Reading changes at a nanobody interface

A target arginine, set in a loop near a tyrosine, is the most distinctive residue of this site. It belongs to a bacterial 3-keto-disaccharide hydrolase domain-containing protein, and the binder was a nanobody. Every structure and binding outcome here came from computational prediction, with nothing measured at the bench.

Target sequence: MAGYQSRIEAGSPAGGPAAQATPPAAPVTLFDGKSLDGWRKLGTANWHIVEDYVEASSGTGFLVTPNAYGNFHLTAEFWTDADANSGIFIRCSNPNEVTAASAYEVNIFDKRPDPQYRTGAIVNVASPKARLDAAGKWNTFEITAEGSRLVVRMNGTLMVDVMDTKFASGPIALQYGAGIVRFRNVKITPR

Starting nanobody: QVQLVESGGSLVQPGGSLRLSCAASGRTSSLQVVGWFRQAPGKEREFVAAIILLFGSTNYADSAKGRFTLSRDNTKNTVYLQMNSLKPDDTAVYYCAADDINDKSRRPEDYEYWGQGTQVTVSS

Backbone model:
């Protein structure tokens, strides 16, 4: 039986077939700061647009994309106060019930007492490699999902790079849990 | 700060029923999950059931399935564990736990907040 990793063979074939490379997909803007059209609201969070960002400051819940994504590069800008509990959920296997048990949660939670769950973690999968607080400023997450590989960067800093096979596809969800949470410039490049 | 207070523990005969309550106070709007655990004398604390507060969805230990039901009263910040068909093996101190992560975890270490416990005794 061929090994699971037969795709890791070296090198370009010399004189190989003239395969046309498929161009990378262009980035898709999921939230441009103007409208939540297409987004599905779960729960009671008081999402509202201010200038170029969406904000929530009470209730609890999610904004969920209409489409599912498997492999992608996602960027999102976020701002929080010090007390925020939020996150970006990817590959939500149950789009009607978004949980850390049914999706990968990239956490936003500076004050979580257990450091394994602090900002930049993938909850129950990987602890953040660095302590970076989000509060009081705009931050950028870059989240890459390619097969089983999951990579999270915050403001350019590598926070997580792991292999996990639990979830393959599903929508993106933006969480409001506590504090003040803002999102802007949410873009995805399918791969 | 969140405080959890359990109530409803009692002595009951086998086959009987009890309803346990877990009342939350303080900064409760941040809570995402409530779980019930139990600890019999000389045993490790074990998972009983958990409920995701936003969705009302539940997870039960095998020993609880079909006999115990979790529910929530959102207006009172209270979660209930209805326990039916009680057996002597259900005798334990029952603990309410809660956390800010949206997960029906079975592990006690995943819960930040804990009550003091309420004693349930099922005598043969």
């Amino acid at each position: 039986m061929a090994g699971y990793q037969s795709r890791i063979e070296a090198g370009s074939p010399a004189g190989g077939p003239a395969a046309q490379a498929t161009p990378p997909a262009a980035p898709v803007t999921l939230f441009d700061g103007k409208s939540l059209d297409g987004w599905r609201k779960l729960g009671t969070a008081n999402w509202h647009i201010v200038e170029d960002y969406v904000e929530a400051s009470s209730g609890t819940g999610f904004l969920v994309t209409p489409n599912a994504y498997g492999n992608f590069h996602l960027t999102a800008e976020f701002w929080t106060d010090a007390d925020a509990n939020s996150g970006i959920f990817i590959r939500c296997s149950n789009p009607n019930e978004v949980t850390a048990a049914s999706a990968y949660e990239v956490n936003i939670f500076d004050k979580r007492p257990d450091p394994q769950y602090r900002t930049g973690a993938i909850v129950n999968v990987a602890s953040p490699k660095a302590r970076l607080d989000a509060a009081g400023k705009w931050n950028t997450f870059e989240i890459t999902a390619e097969g089983s590989r999951l990579v999270v960067r915050m403001n350019g800093t590598l926070m997580v790079d792991v292999m996990d096979t639990k979830f393959a596809s599903g929508p993106i969800a933006l969480q409001y849990g506590a504090g003040i949470v803002r999102f802007r410039n949410v873009k995805i490049t399918p791969r | 700060q969140v405080q959890l207070v359990e109530s409803g523990g009692s002595l009951v005969q086998p086959g009987g029923s009890l309803r346990l309550s877990c009342a939350a106070s303080g900064r409760t709007s941040s809570l995402q999950v409530v779980g019930w655990f139990r600890q019999a004398p000389g045993k490790e604390r074990e998972f009983v059931a958990a409920i995701i507060l936003l969705f009302g969805s539940t997870n039960y230990a095998d020993s609880a399935k079909g006999r115990f039901t979790l529910s929530r009263d959102n207006t009172k910040n209270t979660v209930y564990l209805q326990m039916n068909s009680l057996k002597p093996d259900d005798t334990a101190v029952y603990y309410c736990a809660a956390d800010d992560i949206n997960d029906k975890s079975r592990r006690p270490e995943d819960y930040e907040y804990w009550g003091q416990g309420t004693q349930v005794t099922v005598s043969s």

Numbering runs sequentially along each chain, without an antibody scheme. The nanobody's CDR3 loop lay against the target's Arg112, Tyr117 and neighbouring residues, CDR2 covered Leu42, Phe62 and Glu97 to Thr99, and Gln32 in CDR1 hydrogen-bonded to target Thr60. All changes were in the nanobody, and each variant was built from and compared with the current lead, initially the starting design.

The first change was Asn102→Asp in CDR3. The asparagine hydrogen-bonded to the backbone of target Val98, rested on Thr99 and paired backbone to backbone with Ala100. The variant was a far poorer predicted binder. Aspartate held no steady contact, and the bonds to target Thr60 and Asn124 also disappeared. The two side chains are nearly the same shape, so the likely problem was a negative charge in a partly buried spot.

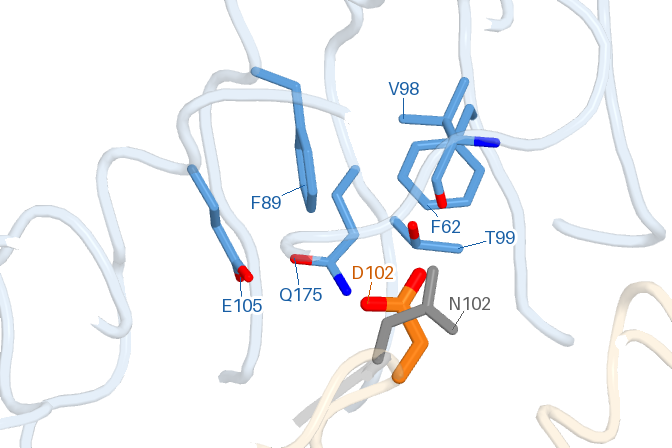
Asn102→Asp near target Phe62, Val98 and Thr99, with the old side chain gray, the new one orange and target residues blue. The close-ups each come from a single predicted structure, whose polar contacts are dashed; the description keeps to bonds found in a majority of the models.

Asp99→Leu and Asp110→Leu came together in CDR3, replacing a salt bridge to target Arg112 and a hydrogen bond to target Tyr117, respectively. Predicted binding was about the same, and the lead stayed. Leu99 only grazed the arginine, while Leu110 lay against the tyrosine. The nanobody's Asp100 took up a salt bridge with Arg112, which may have offset the loss.

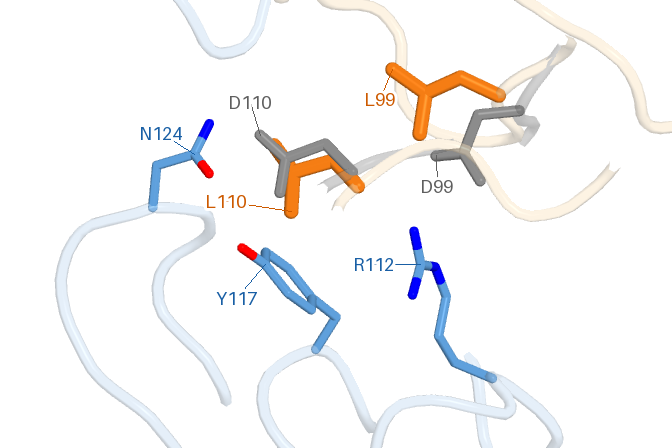
Asp99→Leu and Asp110→Leu with target Arg112, Tyr117 and Asn124.

Another variant combined Ser30→Lys in CDR1 with Ser57→Gln in CDR2. Ser30 had brushed target Asn85, Gly177 and Ala178, and Ser57 hydrogen-bonded to target Glu97. The result was a far poorer predicted binder, which could not be placed reliably on the target. Either longer side chain might have crowded the interface.

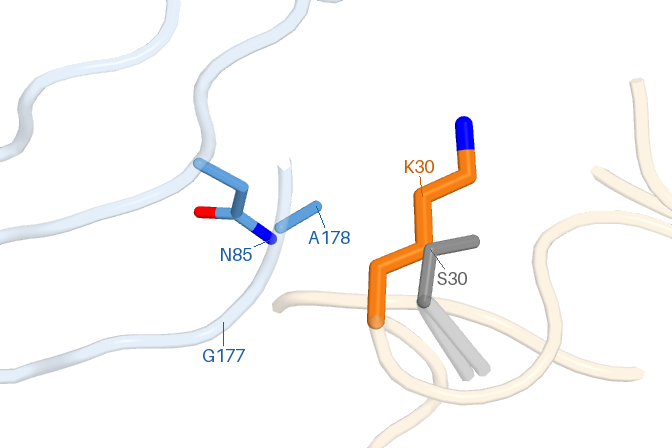
Ser30→Lys beside target Asn85, Gly177 and Ala178.

Asn102→Val returned to the asparagine that touched target Val98, Thr99 and Ala100. This was a better predicted binder and became the current lead. Valine gave up the bond to Val98 but kept the Thr99 packing and the backbone pairing with Ala100, and the nanobody's Ile52 replaced its Phe55 against Thr99. The position seemed to suit a compact nonpolar group, which is easier to bury than an amide or a charge.

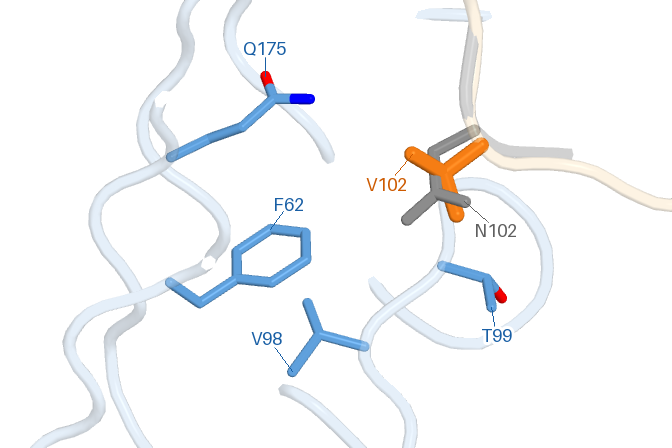
Asn102→Val among target Phe62, Val98, Thr99 and Gln175.

Next door, Ile101→Lys altered a residue that leaned on target Val123. A far poorer predicted binder resulted, with no dependable binding position. Lysine probably spoiled a hydrophobic contact while bringing positive charge close to target Arg112.

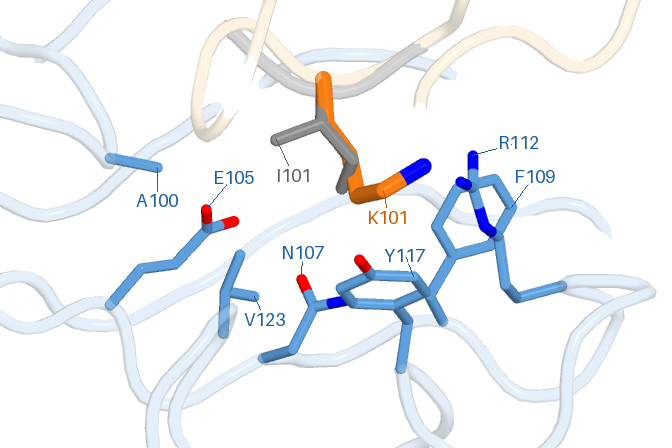
Ile101→Lys, overlaid on the lead's pose, with target Phe109, Arg112, Tyr117 and Val123.

Phe55→Met in CDR2 was paired with Arg107→Ile in CDR3. The phenylalanine sat against target Leu42, Phe62, Glu97 and Val98, whereas the arginine by now scarcely reached target Tyr117 and Asn124. The pair made a far poorer predicted binder, and its placement was uncertain. Losing the well-packed ring was a plausible cause, though the two changes could not be separated.

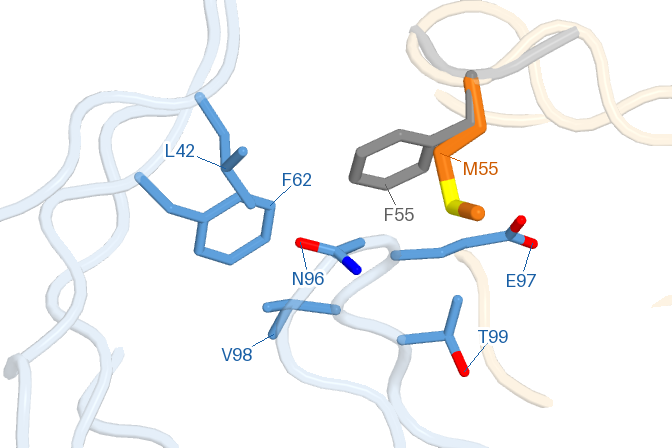
Phe55→Met, overlaid on the lead's pose, with target Leu42, Phe62, Glu97 and Val98.

Ser57→Phe and Asp110→Glu replaced the hydrogen-bond partners of target Glu97 and Tyr117, respectively. This variant was a far poorer predicted binder and found no convincing fit. A bulky ring unable to bond to Glu97 looked the likelier cause, but this variant alone could not establish that.

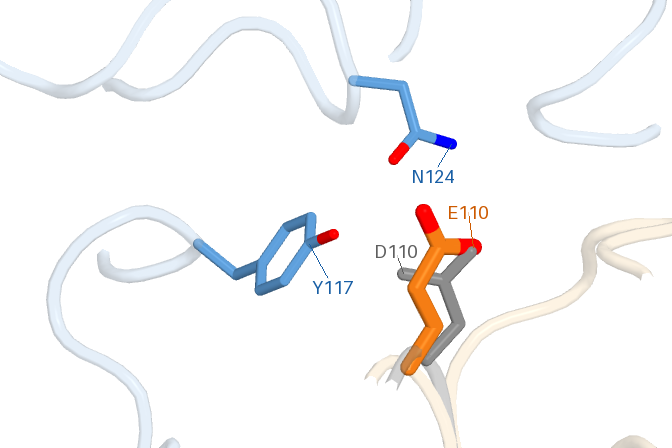
Asp110→Glu, overlaid on the lead's pose, with target Tyr117 and Asn124.

Asp110→Glu was also combined with Lys104→Gln in CDR3. The aspartate had bonded to target Tyr117, and the lysine formed a salt bridge with target Glu97. Together they gave a better predicted binder, and both were carried forward. Glu110 kept the tyrosine bond and added one from its backbone to target Arg112, while Gln104 only skimmed target Thr99 and Ala101. Neither change could be credited alone. Still, the lysine's salt bridge was dispensable here, and the tolerance for Glu110 pointed to Phe57 as the earlier problem.

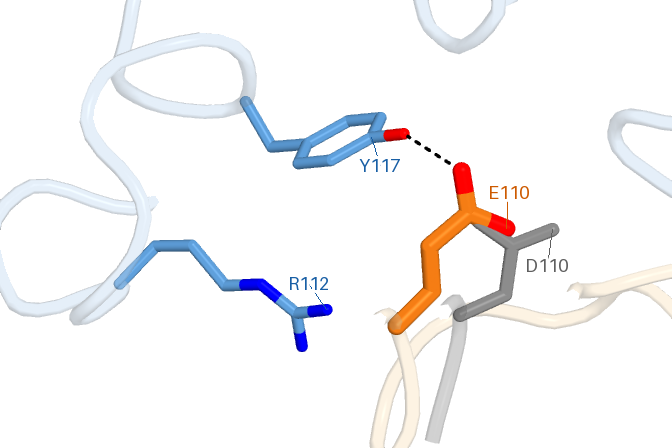
Asp110→Glu with target Arg112 and Tyr117.

In CDR2, Leu54→Thr shortened a side chain that rested on target Gly43 and Phe62. It was a poorer predicted binder. Threonine still touched Phe62 and hydrogen-bonded to target Thr60, and salt bridges appeared elsewhere, but CDR3 lost bonds to target Tyr117 and Asn124. The new polar contacts apparently did not make up for leucine's larger nonpolar surface.

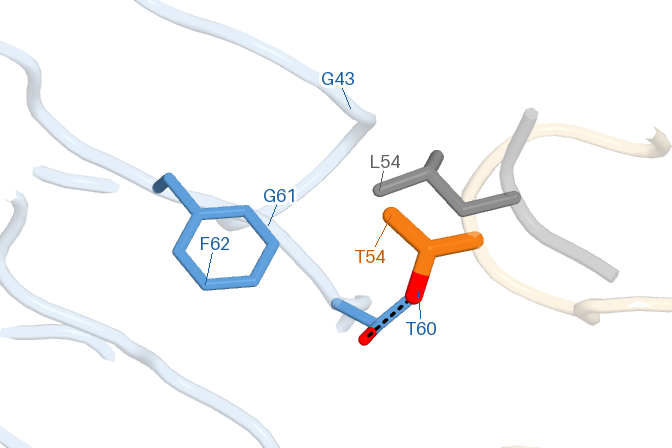
Leu54→Thr with target Gly43, Thr60, Gly61 and Phe62.

Asp99→Gln neutralized a residue that formed a salt bridge with target Arg112. The outcome was a far poorer predicted binder. Glutamine made no lasting contact, and the nanobody also lost contacts with target Val98, Pro113 and Tyr117. Leucine had been tolerated here alongside Leu110, so lost charge alone was an incomplete explanation. The difference may have been that Asp100 did not take over the salt bridge this time.

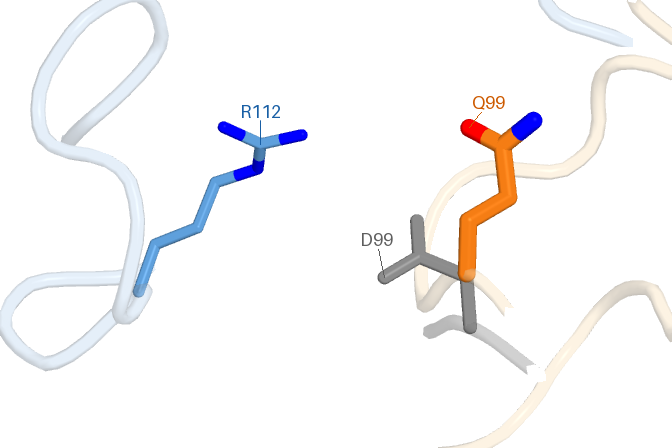
Asp99→Gln beside target Arg112.

Glu110→Arg reversed the charge of the residue bonded to target Arg112 and Tyr117. The variant proved a better predicted binder and took over as the current lead. Arg110 kept both bonds, reached target Asn124 and lay against Tyr117. The nanobody's Ile101 also settled onto Arg112 and Tyr117, and its Ile52 regained contact with target Thr99. Arginine's reach and its flat, hydrogen-donating tip probably outweighed repulsion from the nearby target arginine.

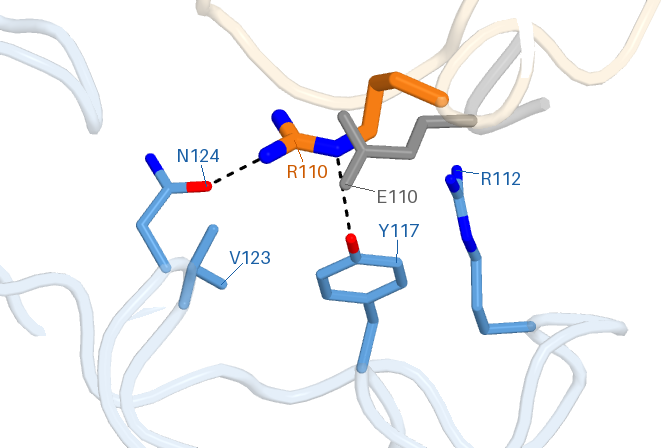
Glu110→Arg with target Arg112, Tyr117, Val123 and Asn124.

Phe55→Trp enlarged the ring lying on target Leu42, Phe62, Glu97 and Val98. The variant was an equally good predicted binder, or nearly so, and was not adopted. Tryptophan kept those contacts and added a hydrogen bond to the Val98 backbone. There seemed to be room for a larger ring, but little to gain from it.

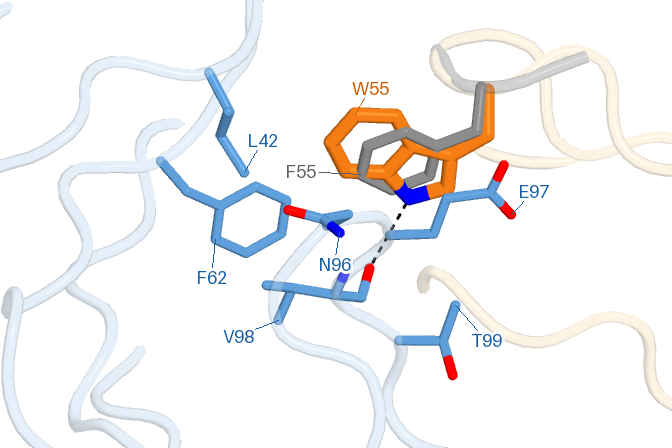
Phe55→Trp with target Leu42, Phe62, Glu97 and Val98.

Phe55→Tyr added a hydroxyl to the same ring, in the same surroundings. Predicted binding hardly moved, so phenylalanine stayed. Tyrosine touched target Glu97 and Val98 and bonded to the latter's backbone, but no longer packed against Leu42 or Phe62. The new bond may have balanced the lost packing.

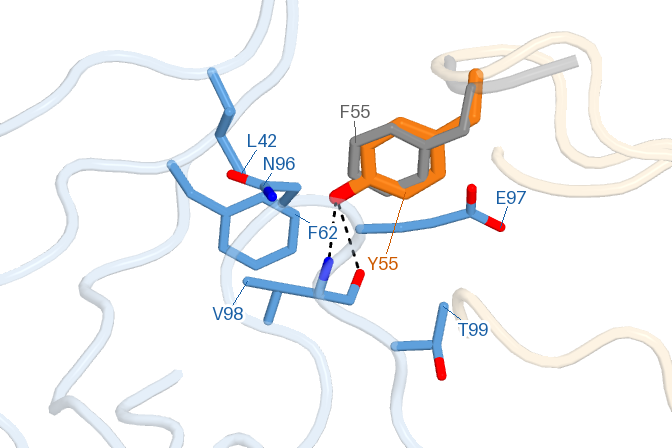
Phe55→Tyr with target Leu42, Phe62, Glu97 and Val98.

Asp100→Tyr changed a CDR3 residue that rested on target Phe109 and bonded through its backbone to target Asn85. This gave a poorer predicted binder. Tyrosine lay against Phe109 and Arg112, but the Asn85 bond vanished, and the nanobody's Ile101 and Arg110 lost their contacts with Arg112. The large ring probably disturbed how the loop sat.

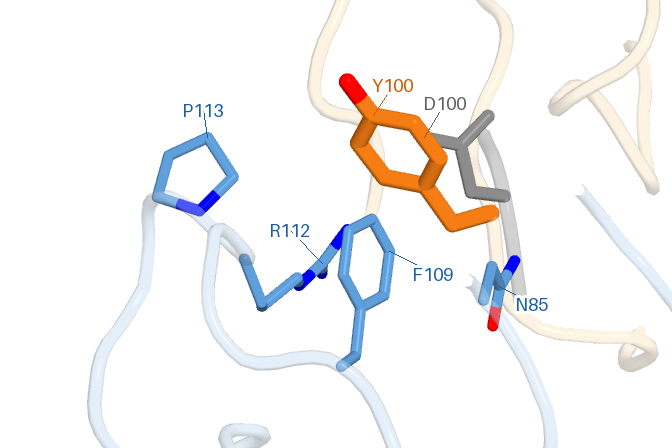
Asp100→Tyr with target Asn85, Phe109, Arg112 and Pro113.

Leu54→Gly was joined by Asp100→Asn. The leucine touched target Phe62, and the aspartate touched target Asn85 and Phe109. The double change yielded a poorer predicted binder. Asparagine preserved the aspartate's contacts, whereas glycine merely grazed target Thr60, and CDR2 lost its packing on target Leu42 and Thr99. That cast suspicion on the missing leucine, although removing a negative charge near Arg112 could also have contributed.

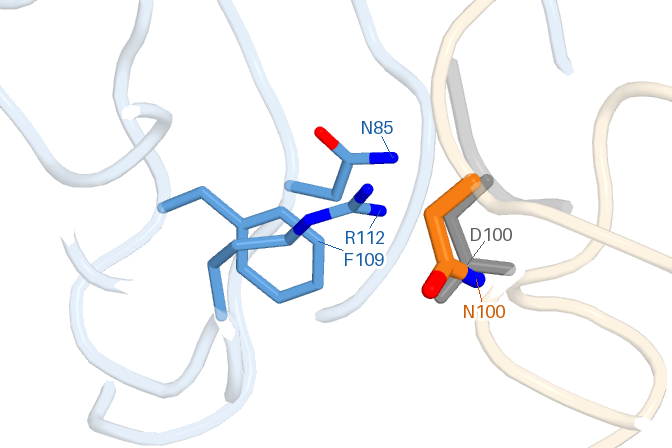
Asp100→Asn with target Asn85, Phe109 and Arg112.

Leu54→His put a polar ring in place of the leucine on target Phe62. It came out a poorer predicted binder. Histidine lay against target Gly43 and Thr60 instead, while the nanobody's Phe55 left target Leu42 and its Arg110 lost the bond to Tyr117. As with threonine and glycine, the likely shortfall was nonpolar bulk against Phe62.

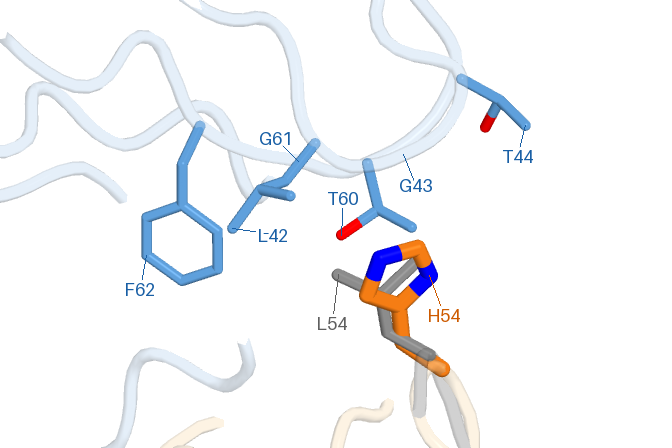
Leu54→His with target Leu42, Gly43, Thr60 and Phe62.

Phe55→Leu exchanged the ring on target Leu42, Phe62, Glu97 and Val98 for an aliphatic group. The variant was a poorer predicted binder. Leucine retained only Glu97, and the nanobody's Leu54 shifted from Phe62 to Thr60. Since tryptophan and tyrosine had been tolerated, this patch appeared to need a broad aromatic surface more than hydrophobicity alone.

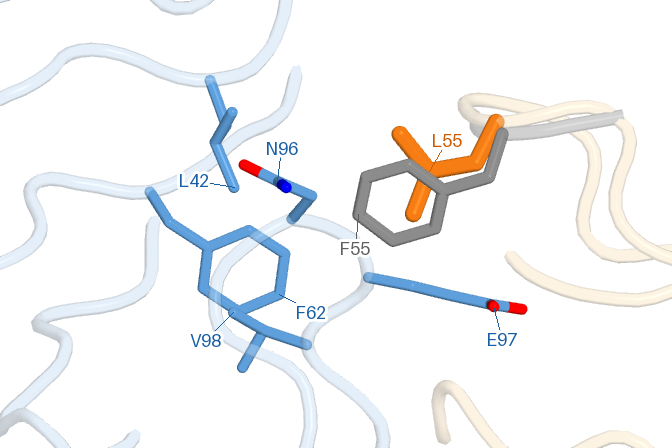
Phe55→Leu with target Leu42, Phe62, Glu97 and Val98.

Phe55→Val was combined with Arg107→Gly, replacing that same ring and an arginine in faint contact with target Tyr117 and Asn124. This was a far poorer predicted binder, with no trustworthy placement. Valine was probably too small for the patch, but glycine may also have loosened CDR3, and position 107 was never changed alone.

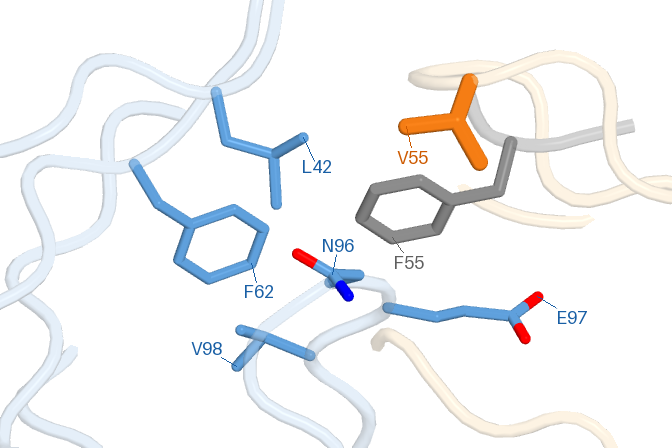
Phe55→Val with target Leu42, Phe62, Glu97 and Val98.

The best design overall carried Asn102→Val, Lys104→Gln and Asp110→Arg, the last reached by way of glutamate. It was a far better predicted binder than the start, with a confidently modelled interface.

Final nanobody: QVQLVESGGSLVQPGGSLRLSCAASGRTSSLQVVGWFRQAPGKEREFVAAIILLFGSTNYADSAKGRFTLSRDNTKNTVYLQMNSLKPDDTAVYYCAADDIVDQSRRPERYEYWGQGTQVTVSS

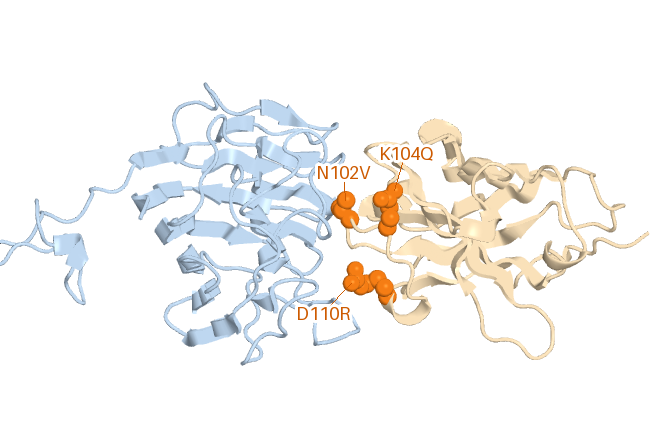
The final complex, with the target pale blue, the nanobody pale orange and side chains that differ from the start as orange spheres.

Against this target, the predictions favor nonpolar packing from CDR2: leucine at nanobody position 54 against target Phe62, and an aromatic ring at 55 beside target Glu97 and Val98. A small hydrogen-bonding serine at 57 also seems preferred, though it was never changed alone. In CDR3 they favor aspartates at 99 and 100 near target Arg112, isoleucine at 101 against target Val123, valine at 102 against target Thr99, and arginine at 110 reaching target Tyr117 and Asn124. Position 104 need not be charged.

The predictions argue against smaller or polar residues at 54, non-aromatic ones at 55, glutamine at 99, a bulky ring at 100, lysine at 101 and aspartate at 102. They favor side chains that fit while leaving their neighbours' contacts intact, since an extra hydrogen bond did not by itself make a better predicted binder.